A tyrosine sat at the heart of this site on the bacterial ribonuclease VapC, its ring surrounded by side chains from two helices of a 65-residue minibinder. Beside it stretched a hydrophobic surface rimmed with acidic residues and arginines. All structures here were computed, and every effect on binding is a prediction drawn from them, not a measurement.

Target sequence: MSDVLVDTSVWLEFFRVRDSPYAAALDQLLEEERVCTSNLIKAEIIPGARTPRQFRELKDYFDALPLAKEPTSLWEEIIDVQFRLKRMGINGISIPDLMIAVVANAAGKAIFTKDNDFRLIQRGLPVTLLEHPT

Starting binder: MPPPKDLRGFSLSDILDRAFNSPLVQAFHRRFQAEKAAGKAFANRKDSQRVFREFLQTVHRALFD

That tyrosine was target Tyr61. Each variant was compared with the working design, the best binder so far, which at first was the starting sequence.

## Variant 1: L7Q

With L7Q, the binder was predicted to hold the target much as before. In the binder's opening loop, Leu7 lay against target Arg16 and shared a backbone hydrogen bond with it. Glutamine kept both contacts, as might be expected where the main chain supplies the bond. Leucine was retained.

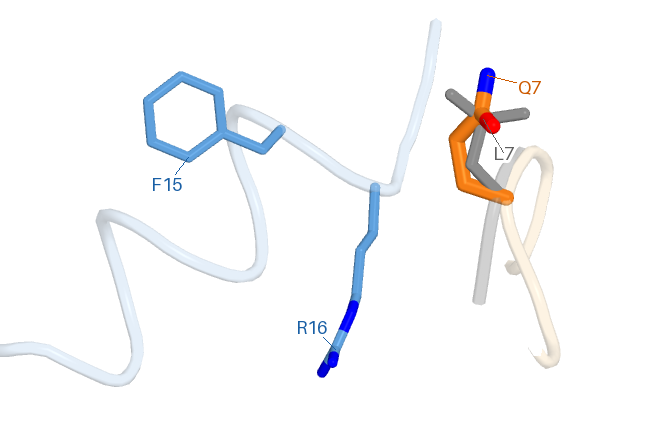
L7Q is shown beside target Phe15 and Arg16, with the old side chain gray, the new one orange and target residues blue. These views use one predicted model apiece and draw its polar contacts as dashes; only those that persist from model to model count as bonds in the text.

## Variant 2: H29V

With H29V installed, the design was modelled as an equivalent binder. His29, in binder helix 2, hydrogen-bonded to target Glu57 and Tyr61, whereas valine could only rest against Glu57. Binder Gln33 picked up a hydrogen bond to Glu57, which may have compensated. The replacement was not kept.

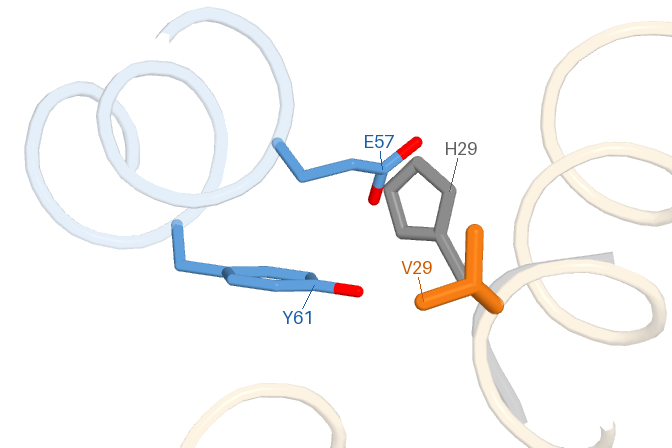
H29V is shown with target Glu57 and Tyr61.

## Variant 3: H60R

Once H60R was made, the predicted strength of the interaction was preserved. His60, in binder helix 3, leaned on target Phe14 and Arg18. Arginine hydrogen-bonded to the backbones of both and of Val17, but binder Ser48 and Val51 lost their contacts with target Ala64 and Tyr61, respectively. Gains and losses perhaps cancelled, and histidine stayed.

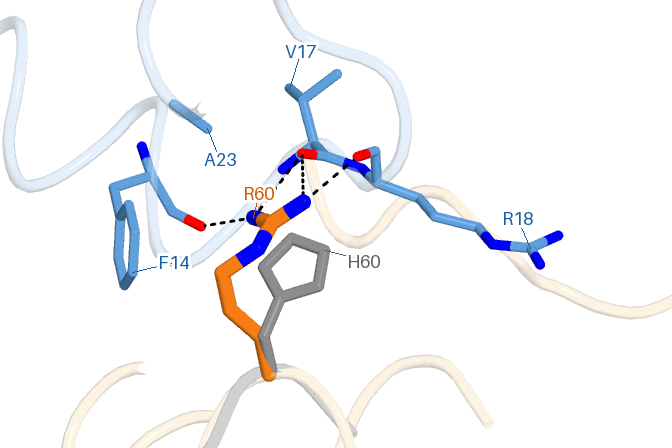
H60R is shown with target Phe14, Val17, Arg18 and Ala23.

## Variant 4: L16A

In terms of predicted binding, L16A was a step backward from the working design. Leu16, in binder helix 1, nestled against target Phe15 and Gly48. Alanine only grazed Gly48, Ala49 and Gln54, and binder Leu12 also lost touch with Phe15. A methyl group probably left this hydrophobic spot underfilled, even though binder Leu63 now reached Phe15. Leucine was kept.

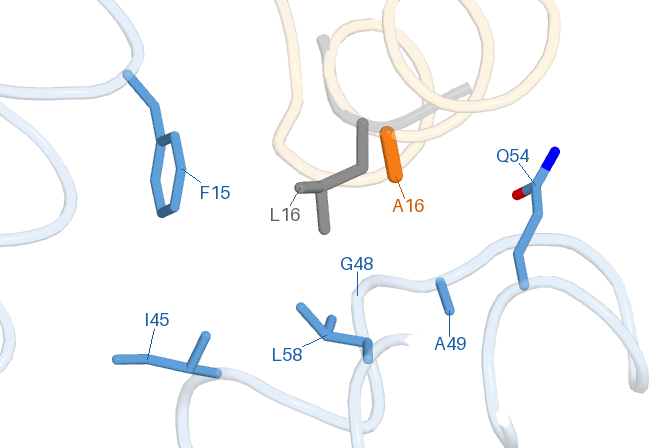
L16A is shown with target Phe15, Ile45, Gly48, Ala49, Gln54 and Leu58.

## Variant 5: K5L

For the K5L variant, computed affinity stayed level with that of the working design. Lys5, in the binder's opening loop, formed a main-chain hydrogen bond with target Arg18, while leucine scarcely reached that residue. The bond apparently contributed little, and the working design was unchanged.

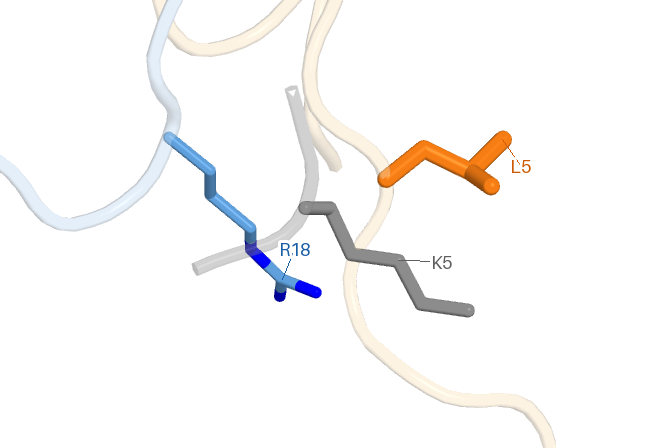
K5L is shown with target Arg18.

## Variant 6: S13E

Against the working design, S13E was predicted to leave binding about the same. Ser13, in binder helix 1, hydrogen-bonded to the backbone of target Gly48. Glutamate instead lay along target Arg50 and formed a salt bridge with it. This looked like an even trade of polar contacts, and serine remained.

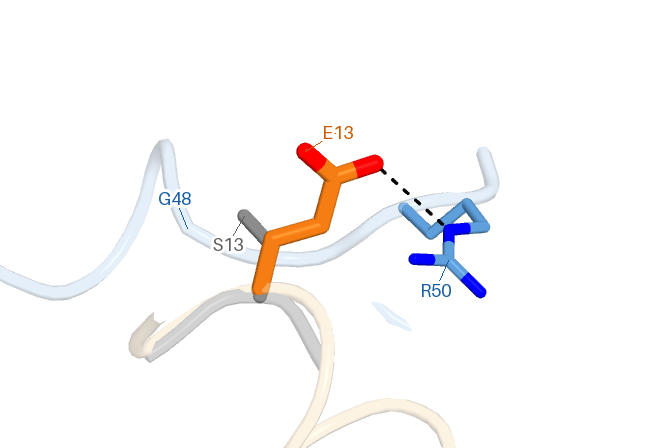
S13E is shown with target Gly48 and Arg50.

## Variant 7: K46G

With K46G, the binder was expected to bind about as avidly as before. Lys46, in binder helix 3, rested against target Glu33, and glycine gave up nearly all of that contact. Despite their opposite charges, the original pair had formed no salt bridge, which may be why the loss mattered little. Lysine stayed.

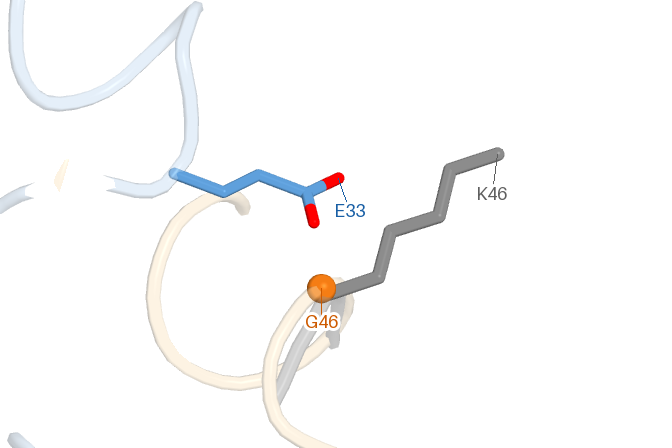
K46G is shown with target Glu33.

## Variant 8: L16K

With L16K installed, the design was predicted to be a far inferior binder. Where binder Leu16 had fitted against target Phe15 and Gly48, lysine found no lasting partner. The binder's opening loop also shifted, losing its backbone hydrogen bonds to target Arg16 and Arg18 and bringing binder Asp6 near the like charge of target Glu44.

Burying a charge without a partner is costly, which probably explains the disruption. Taken with L16A, this rejected variant suggested that position 16 needed both bulk and nonpolar character.

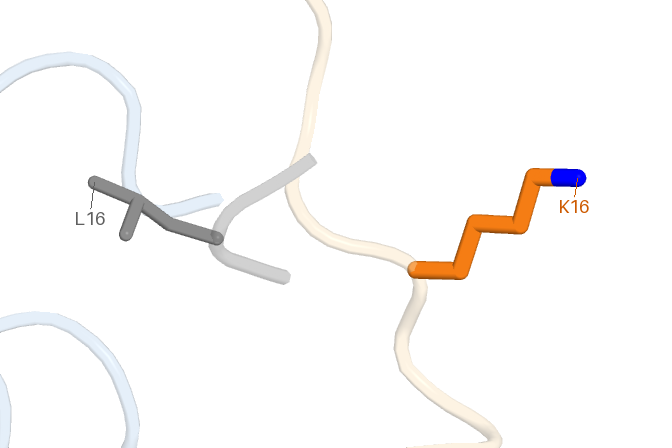
L16K is shown with the old binder laid onto the new pose and no target residue close enough to draw.

## Variant 9: Q49F

Once Q49F was made, the modelled interaction with the target was strengthened. Gln49, in binder helix 3, had touched target Glu33 and Val35 and hydrogen-bonded to the Val35 backbone. Phenylalanine gave up that bond but kept both neighbours and also reached target Leu30 and Pro66. A broad nonpolar ring plausibly suited this largely hydrophobic patch better than an amide.

Elsewhere, binder Arg45 gained a salt bridge with target Glu33 and binder Phe64 met target Phe15, while binder Ser48 let go of target Ala64. Q49F was carried forward into the working design.

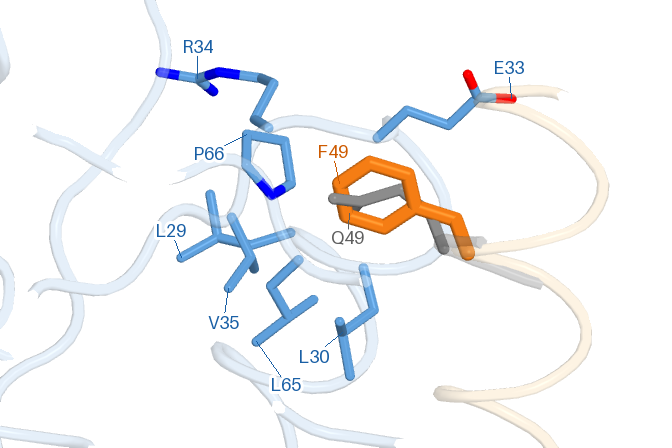
Q49F is shown with target residues including Leu30, Glu33, Val35 and Pro66.

## Variant 10: F42Y

In terms of computed binding, F42Y was neither a gain nor a loss relative to the new working design. Phe42, in the loop between binder helices 2 and 3, lay against target Asp60, Tyr61 and Ala64. Tyrosine hydrogen-bonded to the Asp60 backbone but packed only against Ala64. The bond may simply have offset the lost packing, and phenylalanine remained.

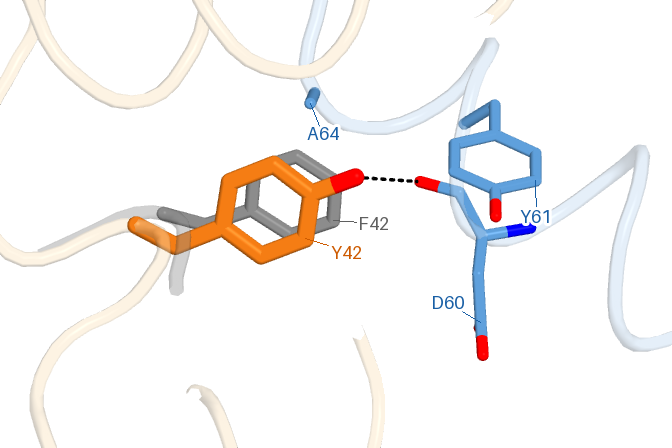
F42Y is shown with target Asp60, Tyr61 and Ala64.

## Variant 11: D14E

For the D14E variant, predicted affinity held steady. Asp14, in binder helix 1, formed a salt bridge with target Arg50, which the longer glutamate only brushed. Binder Asp17 also paired with Arg50, possibly making the bridge from position 14 dispensable. Aspartate was retained.

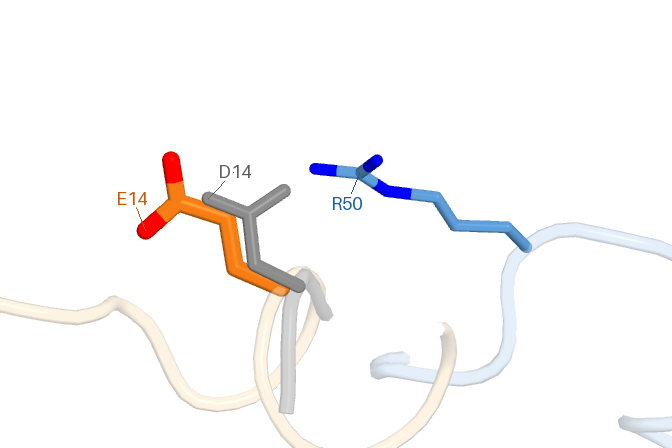
D14E is shown with target Arg50.

## Variant 12: K5R

Against the working design, K5R was predicted to make no real difference. Arginine preserved the charge of binder Lys5 but lost the backbone hydrogen bond to target Arg18, as leucine had. This loop position seemed indifferent to charge, and lysine stayed.

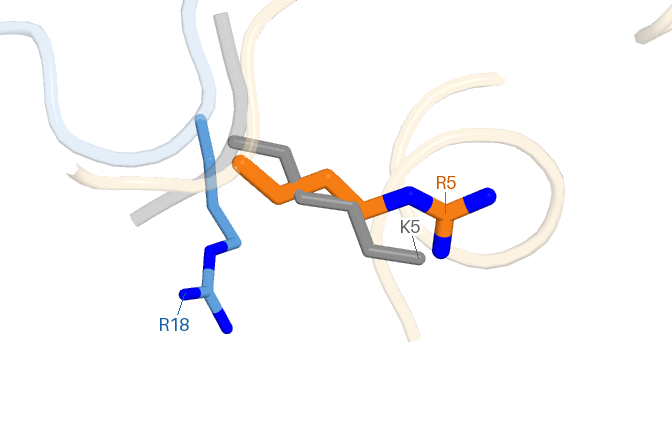
K5R is shown with target Arg18.

## Variant 13: V25Y

With V25Y, the binder was predicted to bind the target more avidly. Val25, in binder helix 2, had made no consistent contact with the target. Tyrosine spanned the gap, settling against target Tyr61 and hydrogen-bonding to target Glu57.

A ring tipped with a hydroxyl suits a place where an aromatic surface adjoins a carboxylate. The benefit probably came from adding these contacts without surrendering others. V25Y joined Q49F in the working design.

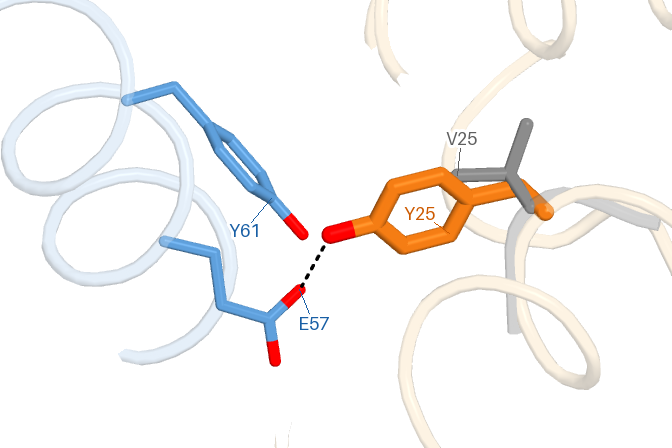
V25Y is shown with target Glu57 and Tyr61.

## Variant 14: F20R

With F20R installed, the design was modelled as a much poorer binder. Phe20, in binder helix 1, covered target Gln54 and Leu58. Arginine lost that packing and placed its positive charge near target Arg53. Contacts shifted along the helix too, with binder Ser13 leaving target Gly48 for Arg50 and Gln54. Lost hydrophobic contact and charge repulsion likely acted together, and the replacement was discarded.

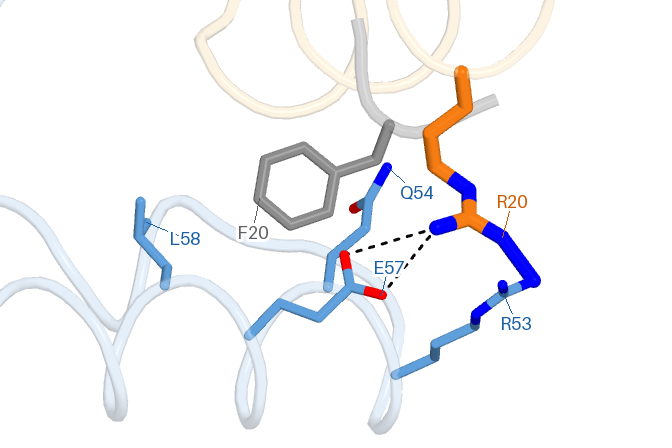
F20R is shown with target Arg53, Gln54, Glu57 and Leu58.

## Variant 15: L12M

Once L12M was made, predicted binding remained as in the working design. Binder Leu12, in helix 1, sat against the target's Leu12, Phe15 and Ile45. Methionine made similar contacts, exchanging Ile45 for Arg16. One medium-sized nonpolar side chain seemed to serve as well as another, and leucine was kept.

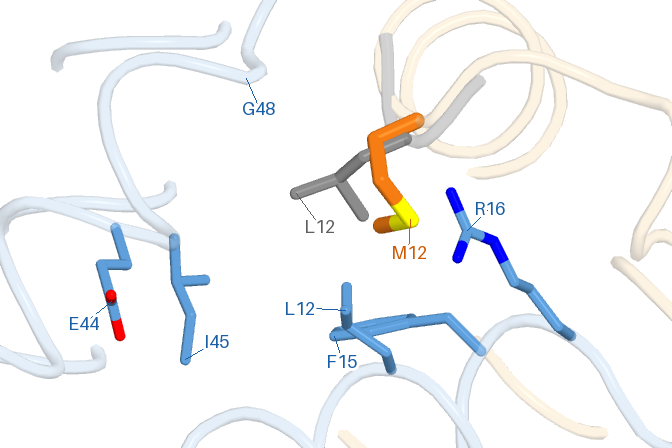
L12M is shown with target residues including Leu12, Phe15, Arg16 and Ile45.

## Variant 16: Q57R

In terms of expected binding, Q57R was neither better nor worse than the working design. Gln57, in binder helix 3, hydrogen-bonded to target Asp27, and arginine turned this into a salt bridge. Charged groups must shed water to pair, which may explain the lack of benefit. Glutamine remained.

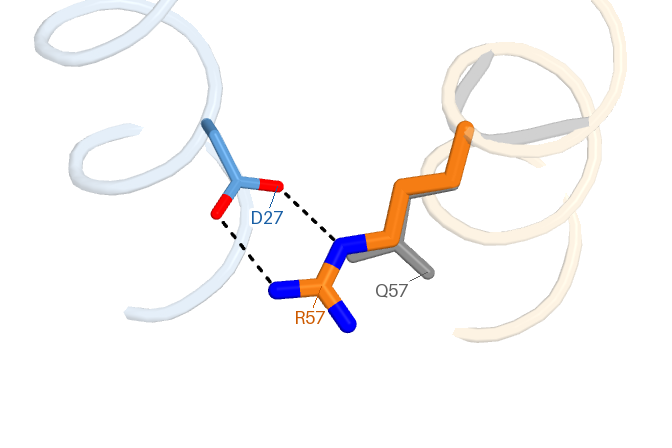
Q57R is shown with target Asp27.

## Variant 17: D14E

For D14E, now tried with binder Tyr25 present, computed affinity again stayed level. The salt bridge from binder Asp14 to target Arg50 once more dwindled to a glancing contact, supporting the inference that it added little. The replacement was not adopted.

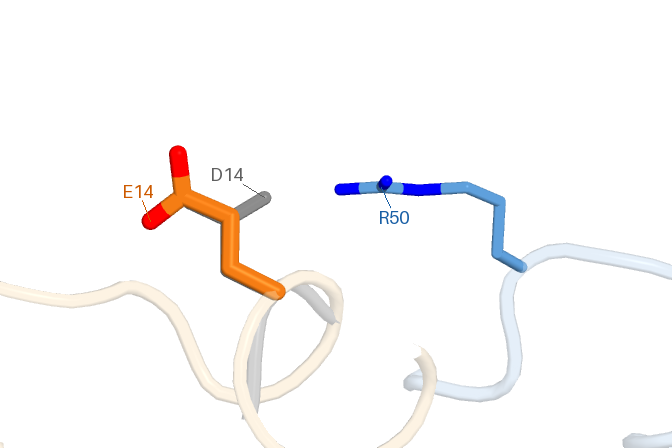
D14E is shown beside target Arg50.

## Variant 18: F20Y

Against the working design, F20Y was predicted to yield a poorer binder. Tyrosine kept binder Phe20's contact with target Gln54 but lost the one with Leu58. Nearby, binder Tyr25 traded its packing against target Tyr61 for a hydrogen bond, and binder His29 lost its bond to Tyr61 while gaining one to target Arg53.

The added hydroxyl may have fitted poorly and unsettled its neighbours. The predicted penalty was smaller than with arginine, but both replacements lost target Leu58, suggesting that a wholly nonpolar ring suited this position. Phenylalanine stayed.

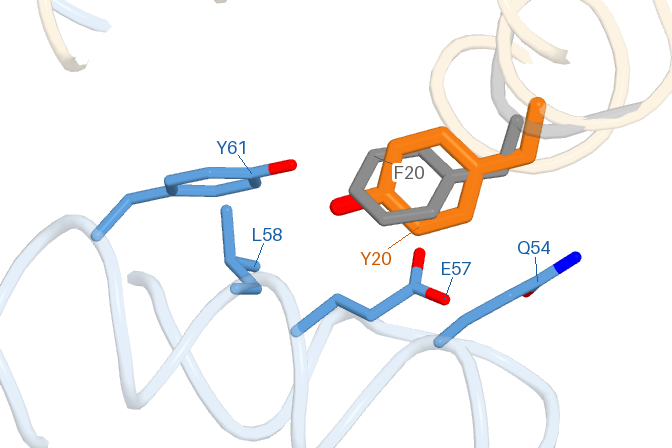
F20Y is shown with target Gln54, Glu57, Leu58 and Tyr61.

## The resulting design and its lessons

The best design carried V25Y/Q49F. It was predicted to bind better than the starting binder, and its interface was modelled with confidence.

Final binder: MPPPKDLRGFSLSDILDRAFNSPLYQAFHRRFQAEKAAGKAFANRKDSFRVFREFLQTVHRALFD

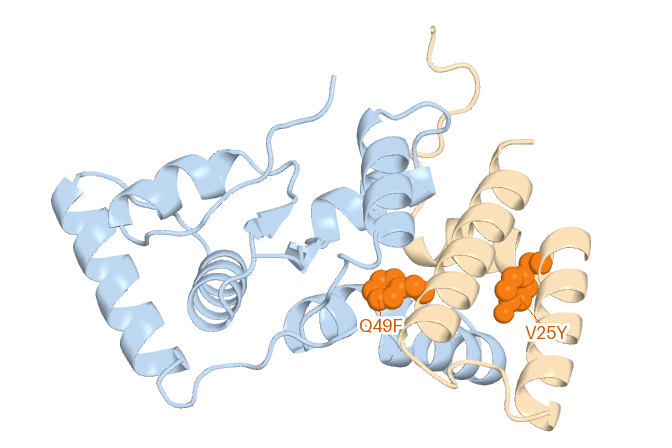
The whole final complex is shown with the target pale blue, the binder pale orange and the V25Y/Q49F side chains as orange spheres.

The predictions favored a binder that covered the target's hydrophobic surface with well-fitted side chains. That meant a bulky aliphatic residue at binder position 16 against target Phe15, and phenylalanines at position 20 against target Leu58 and at position 49 among target Leu30, Val35 and Pro66. At position 25 they favored a tyrosine that reached both target Tyr61 and Glu57. Binder Phe28, Phe32, Phe52, Phe55 and Leu56 also lined the modelled interface, though none was varied.

Polar contacts at binder positions 5, 13, 14, 29, 57 and 60 tolerated the replacements tried, and new salt bridges from positions 13 and 57 brought no predicted gain. The predictions argued against shrinking position 16, adding a hydroxyl at position 20 and, above all, placing a positive charge at either.